The target is a bacterial YybH family protein.

Target sequence: MDSIDTLADAYALAVYEKDEAAFLSLYDMDVLVFDAWGPWSYEGRDAWAAMVRDWFASLGEERVKVTFTPEKSLVGDDWAVWCATTRYAAVAPSGEELRALENRTSWSLRRRDGRWRIVHEHSSGPADFETLKVTLHRP

Starting minibinder sequence: GDDDDAVTDEVIERRVRRAARELVDEVAPGESEEEREELLDRVYSLLLFFIEFKAVMFGVNNKAKLDAAIKRHADFIKQYLQ

Co-folded model of the target and the binder:
């Protein structure tokens, strides 16, 4: 049975393997993504796919290990909200961690045909108005 | 010294701070110490944000890419300050 924890694990695995098809399969066709950077939004899975393809292609021999720390969820029968701190760590081919950053992720999820999919993703780090610094490591 | 083959958090922070300091020395040589320190903090914070994110999300993951990204963003900040 597909669960929200299984979705988060699949996300992390797809990123680590640089598996674009597996990664995009977690998203609804009409997903709306508010990413912390780039354009105002990505509207639809195809627009999001272009960003994901560029990201995975840019990694060369490095991989990204994603770790979620769940913060809050509200889970109904076929709709859910799920929020986490998300850590992205670049790792060398040896598996050694080289560098990392964190942001906050909110998912709006819909369950259809026994499978949870992301219909909206919002990610951010808080910005300090006076310094213009965006926080990329949870305090 | 340091291992320049890997783009670690420590390498990023060190190189960004150096670039921020150089920029402040170039654009504000006559300002008071307080003004220079405030500017350094702002330049460092903005530059660090761009570089840390790009190192993970946009593949700025070797020395040549890191140096190029730092220079490009420092040059942009410099134009804004002039």
């Amino acid at each position: 049975m597909d669960s929200i924890d299984t979705l988060a694990d699949a996300y992390a695995l797809a990123v680590y393997e640089k598996d674009e098809a597996a990664f995009l399969s977690l998203y609804d066709m009409d997903v709306l993504v508010f990413d912390a950077w780039g354009p105002w939004s990505y509207e639809g899975r195809d627009a999001w796919a272009a960003m994901v393809r560029d990201w995975f292609a840019s990694l060369g021999e490095e991989r990204v290990k994603v770790t979620f720390t769940p913060e809050k969820s509200l889970v109904g029968d076929d709709w859910a909200v799920w929020c986490a701190t998300t850590r992205y760590a670049a790792v060398a081919p040896s598996g050694e961690e080289l560098r990392a950053l964190e942001n906050r992720t909110s998912w709006s999820l819909r369950r259809r045909d026994g499978r949870w999919r992301i219909v909206h993703e919002h990610s951010s780090g808080p910005a300090d108005f006076e310094t213009l610094k965006v926080t990329l490591h949870r305090p | 010294g340091d291992d320049d083959d890997a783009v670690t958090d420590e390498v990023i922070e060190r190189r960004v701070r150096r670039a921020a300091r150089e920029l402040v020395d170039e654009v504000a040589p006559g300002e008071s110490e307080e003004e220079r320190e405030e500017l350094l903090d702002r330049v460092y914070s903005l530059l660090l944000f761009f570089i840390e994110f790009k190192a993970v999300m946009f593949g700025v993951n070797n020395k040549a890419k890191l140096d190029a990204a730092i220079k490009r963003h420092a040059d942009f900040i410099k134009q804004y300050l002039q």

All structures and binding outcomes here come from computation rather than experiment.

The first variant changes the binder by A6Y+D9E, and predicted binding improves. The starting design has no reliable placement on the target. Now Y6, in the binder's N-terminal loop, lies against target A92, P93 and L98. E9, in helix 1, pairs backbones with target L98, rests on R99 and hydrogen-bonds to the A100 backbone. The larger ring and longer acid plausibly help reach this strand, though their effects are not separated. This becomes the running best.

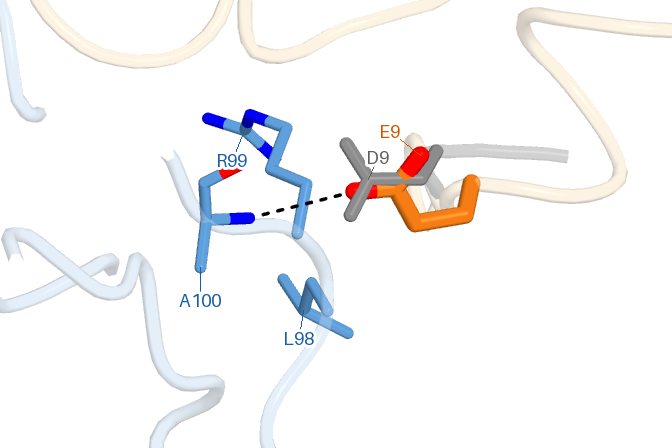
D9E beside target L98, R99 and A100, with the old side chain gray, the new one orange and target residues blue. Dashes in these pictures mark polar contacts in a single prediction; the description keeps to bonds found in a majority of the models.

With F49Y+F53T+N61Y, the modelled association deteriorates sharply, and no dependable pose remains. In the running best, helix 2 residues F49 and F53 both touch target W37 and L136, while loop residue N61 hydrogen-bonds to the backbone of target S58 and L59. The variant makes the helix face more polar and puts a bulky ring in the loop, and either could be responsible.

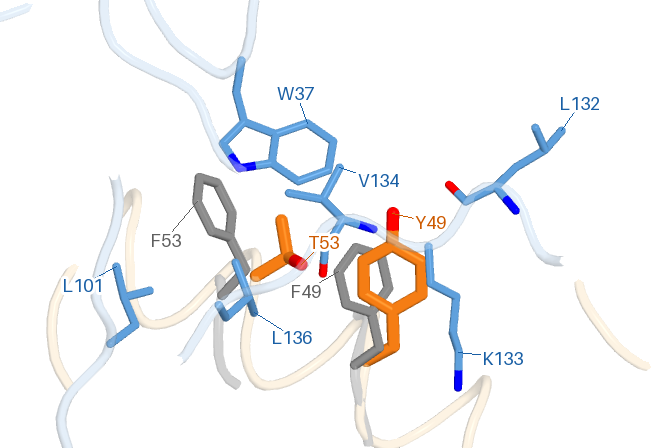
F49Y+F53T laid onto the earlier pose, near target W37, L101, V134 and L136.

Carrying V7Y+A55D, the binder is predicted to be much weaker than the running best, with no settled position. Binder V7 and A55 both hydrogen-bond through their backbones to target R99, and A55 also sits against it. An aspartate might seem a good partner for arginine, but such close backbone approaches may leave little room for a charge or a ring.

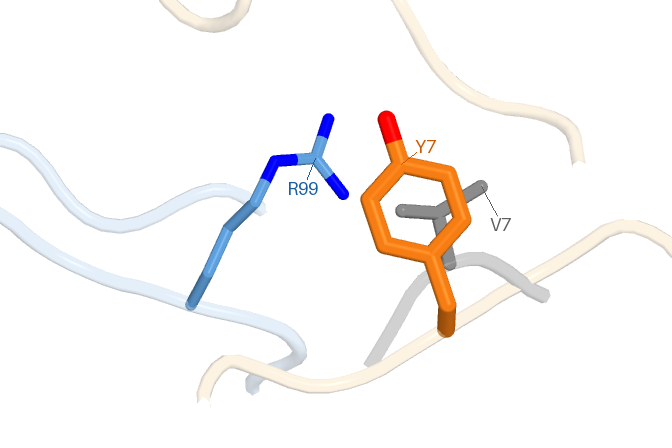
V7Y next to target R99.

If the binder is given E52R+F58S, it is expected to bind about as well as before. E52 only grazes target L101, L136 and H137, whereas R52 hydrogen-bonds to the A100 backbone. At position 58, serine gives up the phenylalanine's contact with target W37. Elsewhere, binder D41 gains a salt bridge to target K133. Gains and losses may cancel, and neither mutation is kept.

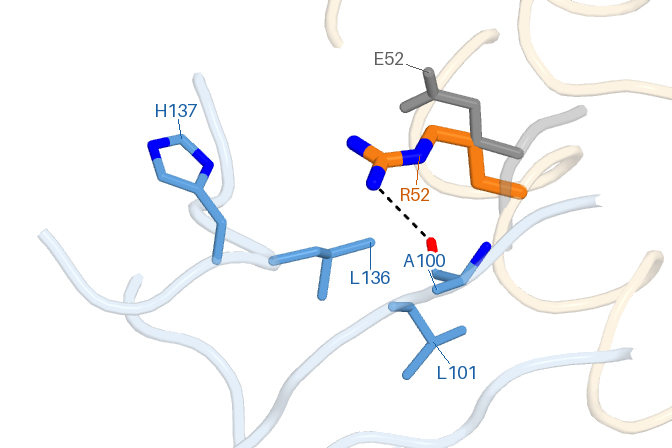
E52R among target A100, L101, L136 and H137.

The next mutation is S45N, and what follows is a predicted gain in binding. S45, in helix 2, hydrogen-bonds to target K133. The longer asparagine instead bonds to the T131 backbone while lying against K133, and binder R42 and L46 come to rest on target L132. An amide suits exposed backbone groups, and it seems to seat the helix along this target loop. N45 is carried forward.

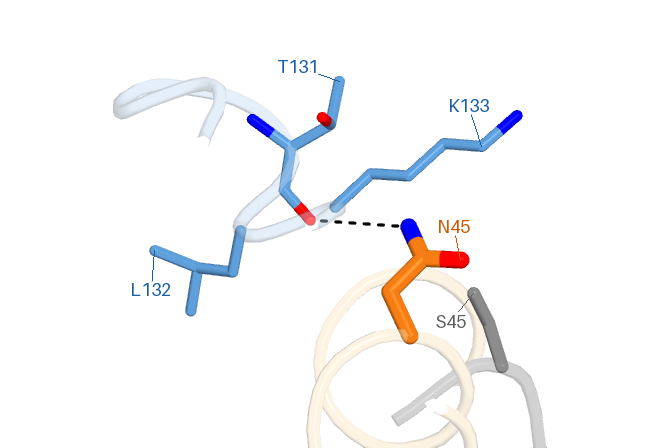
S45N alongside target T131, L132 and K133.

With F49Y+E52H+F53T, the computed association improves. Y49 keeps the ring contacts with target V134 and L136 and adds a hydrogen bond to W37. H52 trades the glutamate's bond to target H137 for one to the A100 backbone, and leans on L136. The smaller T53 still touches target W37, which binder M57 now contacts as well.

F49Y and F53T also appear in the second variant, so that loss probably reflects their context: N61Y was present, and N45 and H52 were absent. All three mutations join the running best.

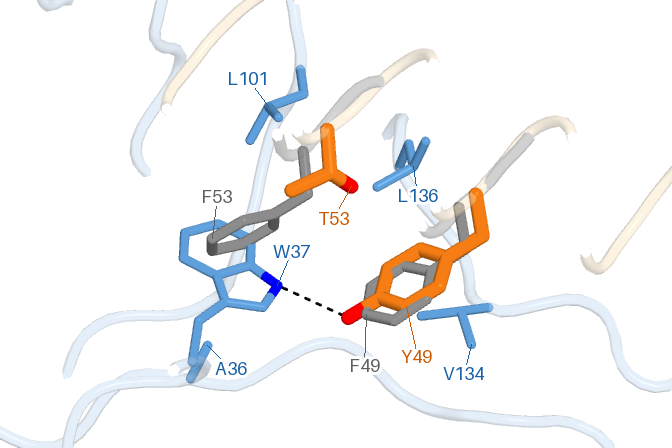
F49Y+F53T near target A36, W37, V134 and L136.

Carrying Y49L+G59Y, the binder is predicted to be far weaker, and the model cannot place it reliably. Leucine remains hydrophobic but cannot make the hydrogen bond from Y49 to target W37. G59, in the loop after helix 2, only brushes target S58, yet glycine allows backbone shapes that tyrosine disfavors. The damage could come from either site.

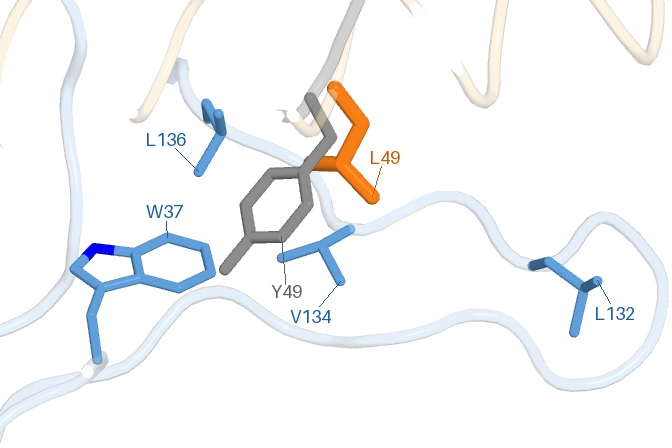
Y49L facing target W37, V134 and L136.

Given Y6A+Y49F+H52E, the binder is predicted to bind worse. All three restore starting residues. A6 loses target A92 and hardly reaches L98. F49 still covers target V134 and L136 but lacks the bond to W37, and E52 returns to target H137, leaving A100 and L136. The result supports Y6, Y49 and H52 as a group without ranking them, and they stay.

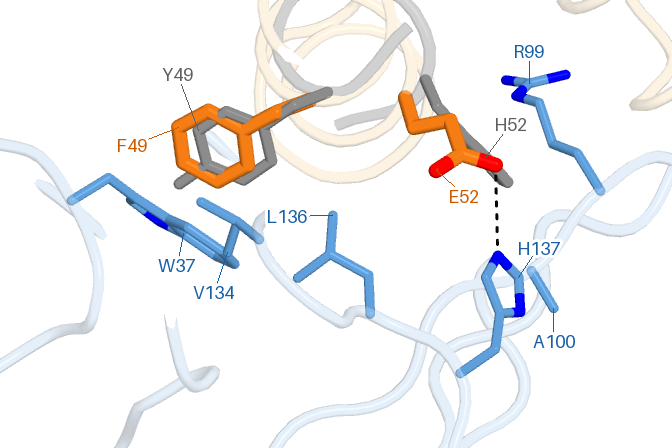
Y49F+H52E amid target W37, A100, V134, L136 and H137.

The binder is next changed by V16T+L46V+N61G, and predicted binding is enhanced. Position 16 has no persistent target contact with either residue, and V46 touches target L132 just as L46 does. G61 gives up the asparagine's bond to the target L59 backbone and barely meets E62. Meanwhile binder F58 moves from target W37 to W55, and E9 gains a bond to target H137 while losing its backbone pairing with L98. A more flexible loop may let the helix end settle, but the contacts offer no clear explanation. The variant becomes the running best.

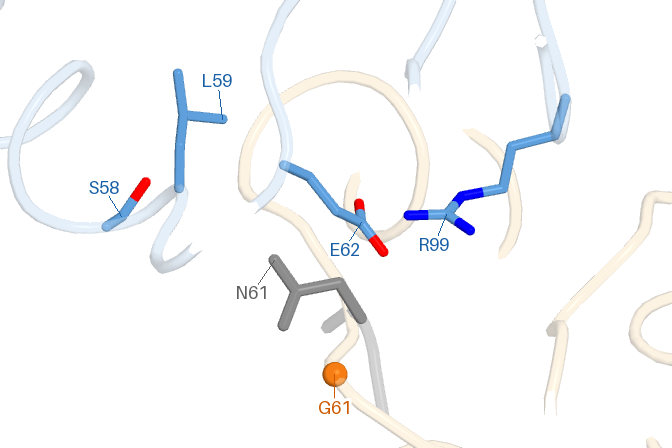
N61G near target S58, L59 and E62.

With M57V, the modelled association weakens. M57, near the end of helix 2, reaches into a hydrophobic cluster of target W37, W55, Y88 and L101. Valine keeps W37 and W55, along with the backbone hydrogen bond to W55, but loses Y88 and L101. Since this mutation stands alone, it is good evidence that methionine's reach matters. M57 is retained.

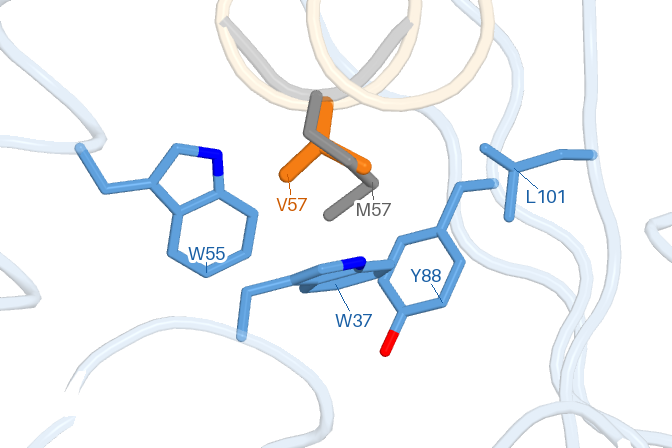
M57V within target W37, W55, Y88 and L101.

Carrying N45L+Y49F+H52R, the binder is predicted to be much weaker and has no trustworthy pose. L45 cannot offer a side-chain hydrogen bond to the target T131 backbone, and F49 lacks the hydroxyl for target W37. R52 replaces the compact ring against target L136 with a long, charged chain. Arginine here was part of an earlier neutral variant, so the combined loss of polar anchors is a plausible cause.

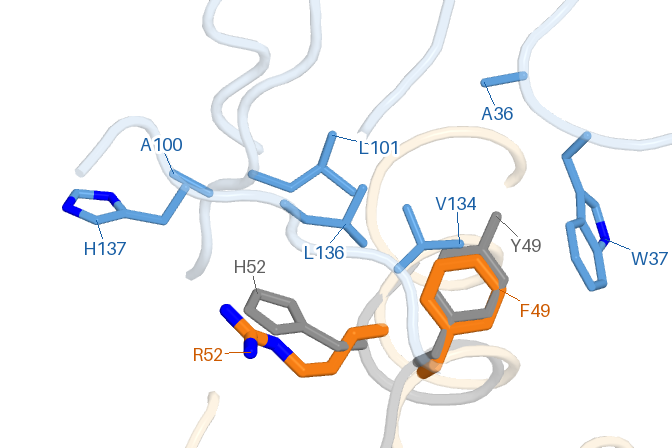
Y49F+H52R near target W37, A100, V134 and L136.

If the binder receives Y6F+A55L+M57K, it is expected to bind far worse, with no stable placement. F6 keeps a ring where Y6 meets target A92, E96 and L98, making it the mildest change chemically. L55 adds bulk right beside target R99. K57 has roughly methionine's length but would bring a charge into the hydrophobic cluster, which is probably costly.

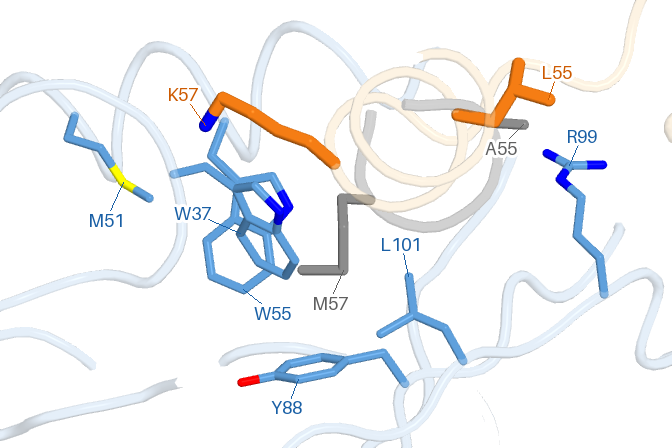
M57K+A55L laid onto the earlier pose, near target W37, W55, Y88, R99 and L101.

The binder is changed by V7L+V46T, and a large predicted loss follows, with the pose no longer defined. Both look conservative. Leucine may nevertheless disturb the loop that presents the V7 backbone to target R99, and threonine puts a hydroxyl against the nonpolar target L132. The earlier contacts do not account well for so large a drop.

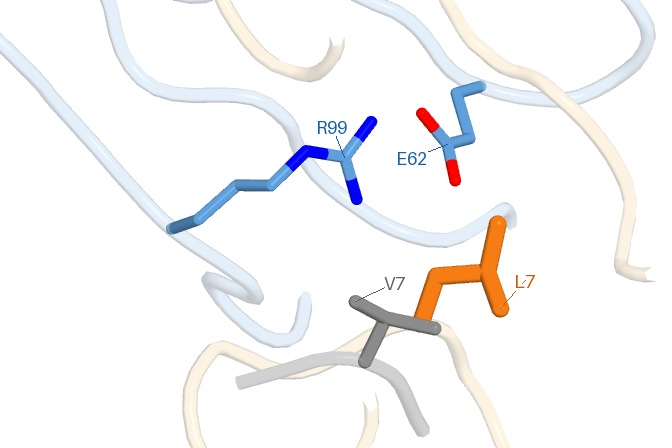
V7L near target E62 and R99.

With E9A+N45L+M57K, the computed association falls steeply and no convincing complex forms. Alanine removes the carboxylate from a residue that bonds to target A100 and H137. Leucine removes the amide facing target T131, and lysine again brings charge toward target W55 and Y88. Three separate anchors change at once, so none can be singled out.

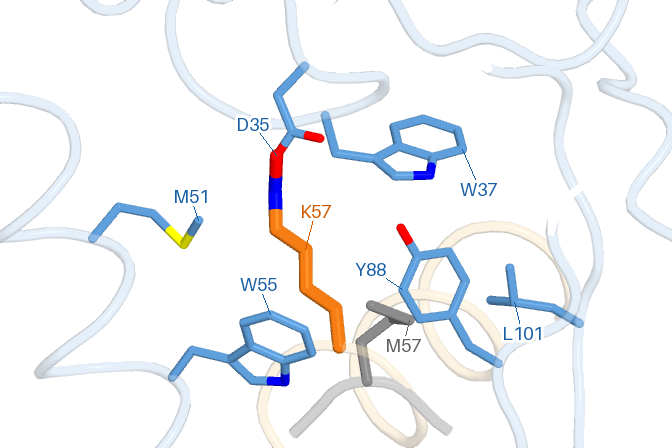
M57K surrounded by target W37, W55, Y88 and L101.

Carrying E9L+A55F+M57L, the binder is predicted to be much weaker, again without a reliable position. All the new residues are hydrophobic, but that does not ensure a fit. L9 cannot make side-chain hydrogen bonds, F55 may crowd target R99, and branched L57 may not follow methionine's path toward target Y88 and L101.

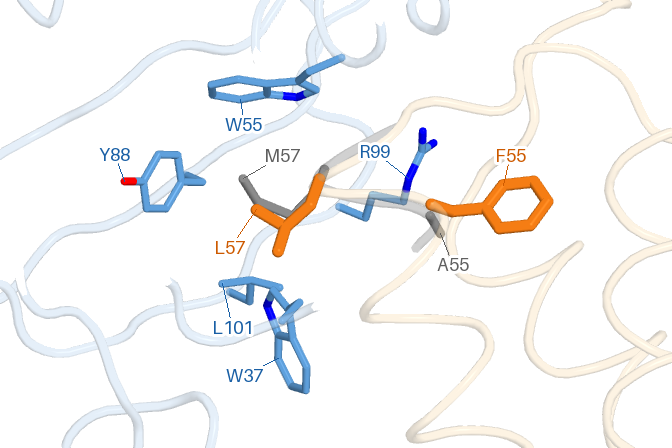
M57L+A55F near target W37, W55, Y88, R99 and L101.

Given Y80L, the binder is expected to bind no differently. Position 80 lies in helix 3, and neither residue makes lasting contact with the target, which fits the neutral result. The running best keeps Y80.

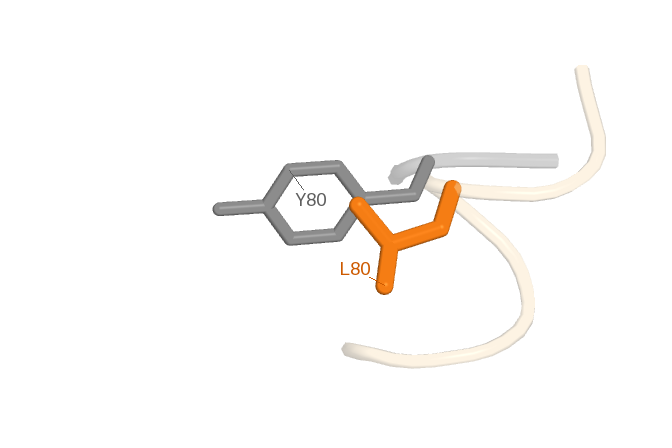
Y80L, with no target residue close enough to be drawn.

The next variant carries T8W+A55I, and predicted binding is impaired. W8 lies against target L98, which T8 only skims, and I55 preserves both the backbone bond and the contact with target R99. Binder E9 regains its backbone pairing with target L98, while Y6 loses target E96. These contacts do not explain the decline. Every variant that enlarges A55 has fared worse, although always alongside other mutations. Neither change is kept.

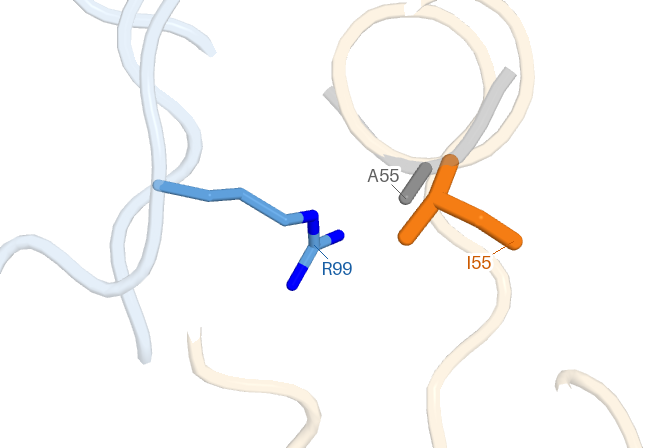
A55I against target R99.

With I12V+L48Y, the modelled association improves. Position 12 only grazes target R99 with either side chain. L48 has no steady contact, whereas Y48 reaches target L136, joining binder Y49 and H52 around it. E9 pairs with the target L98 backbone again, and binder D3 moves away from the like-charged target E96, but both shifts also occur in the preceding variant, which is predicted to be weaker. The new ring contact is therefore the likelier reason, though it is not tested alone. Both mutations are kept.

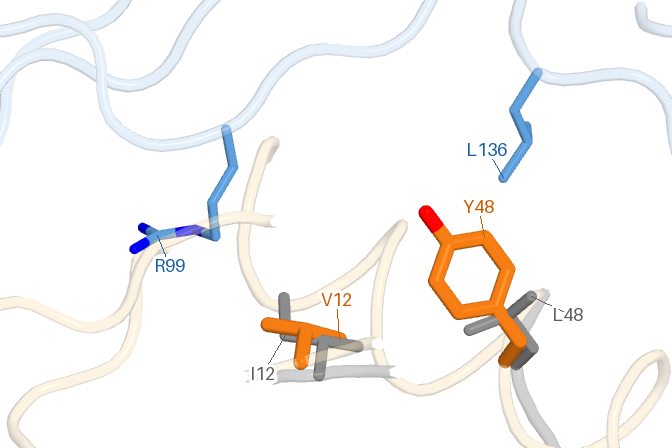
I12V+L48Y with target R99 and L136.

This last variant is the overall best, with a confidently modelled interface and far better predicted binding than the start.

Final sequence: GDDDDYVTEEVVERRTRRAARELVDEVAPGESEEEREELLDRVYNVLYYFIHTKAVMFGVGNKAKLDAAIKRHADFIKQYLQ

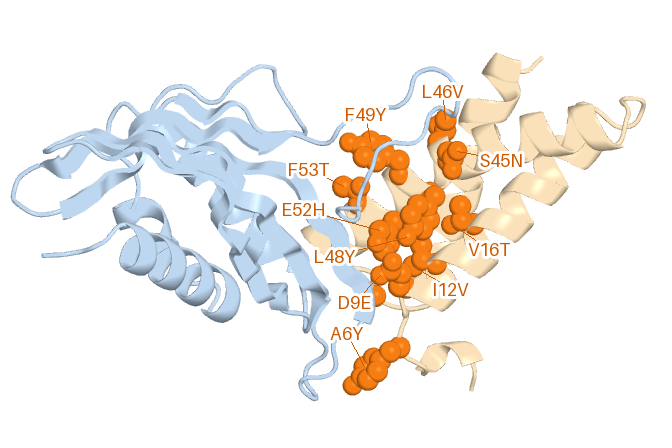
The final complex, with the target pale blue, the binder pale orange and side chains that differ from the start as orange spheres.

The predictions favor a binder that engages three parts of this target. Along the L98 to L101 strand, they favor a ring at binder position 6, valine at 7, glutamate at 9 and histidine at 52, with hydrogen bonds to the target backbone. A small alanine at 55 sits against target R99, with binder V56 packed alongside.

Along the target loop from E130 to H137, they favor binder R42 and N45 bonding to backbone, a nonpolar residue at 46 against target L132, and rings at 48, 49 and 52 around target L136. Tyrosine at 49 also supplies a hydrogen bond to target W37.

At the cluster of target W37, W55, Y88 and L101, they favor a long, flexible, uncharged methionine at 57, flanked by T53 and F58, with glycines in the following loop.

The predictions disfavor shortening or charging position 57, enlarging 7 or 55, and replacing the hydrogen-bonding side chains at 9, 45 and 49 with purely hydrophobic ones. The cases for N45 and M57 are the firmest, since each rests on a single mutation. The other preferences are inferred from contacts and from mutations made together.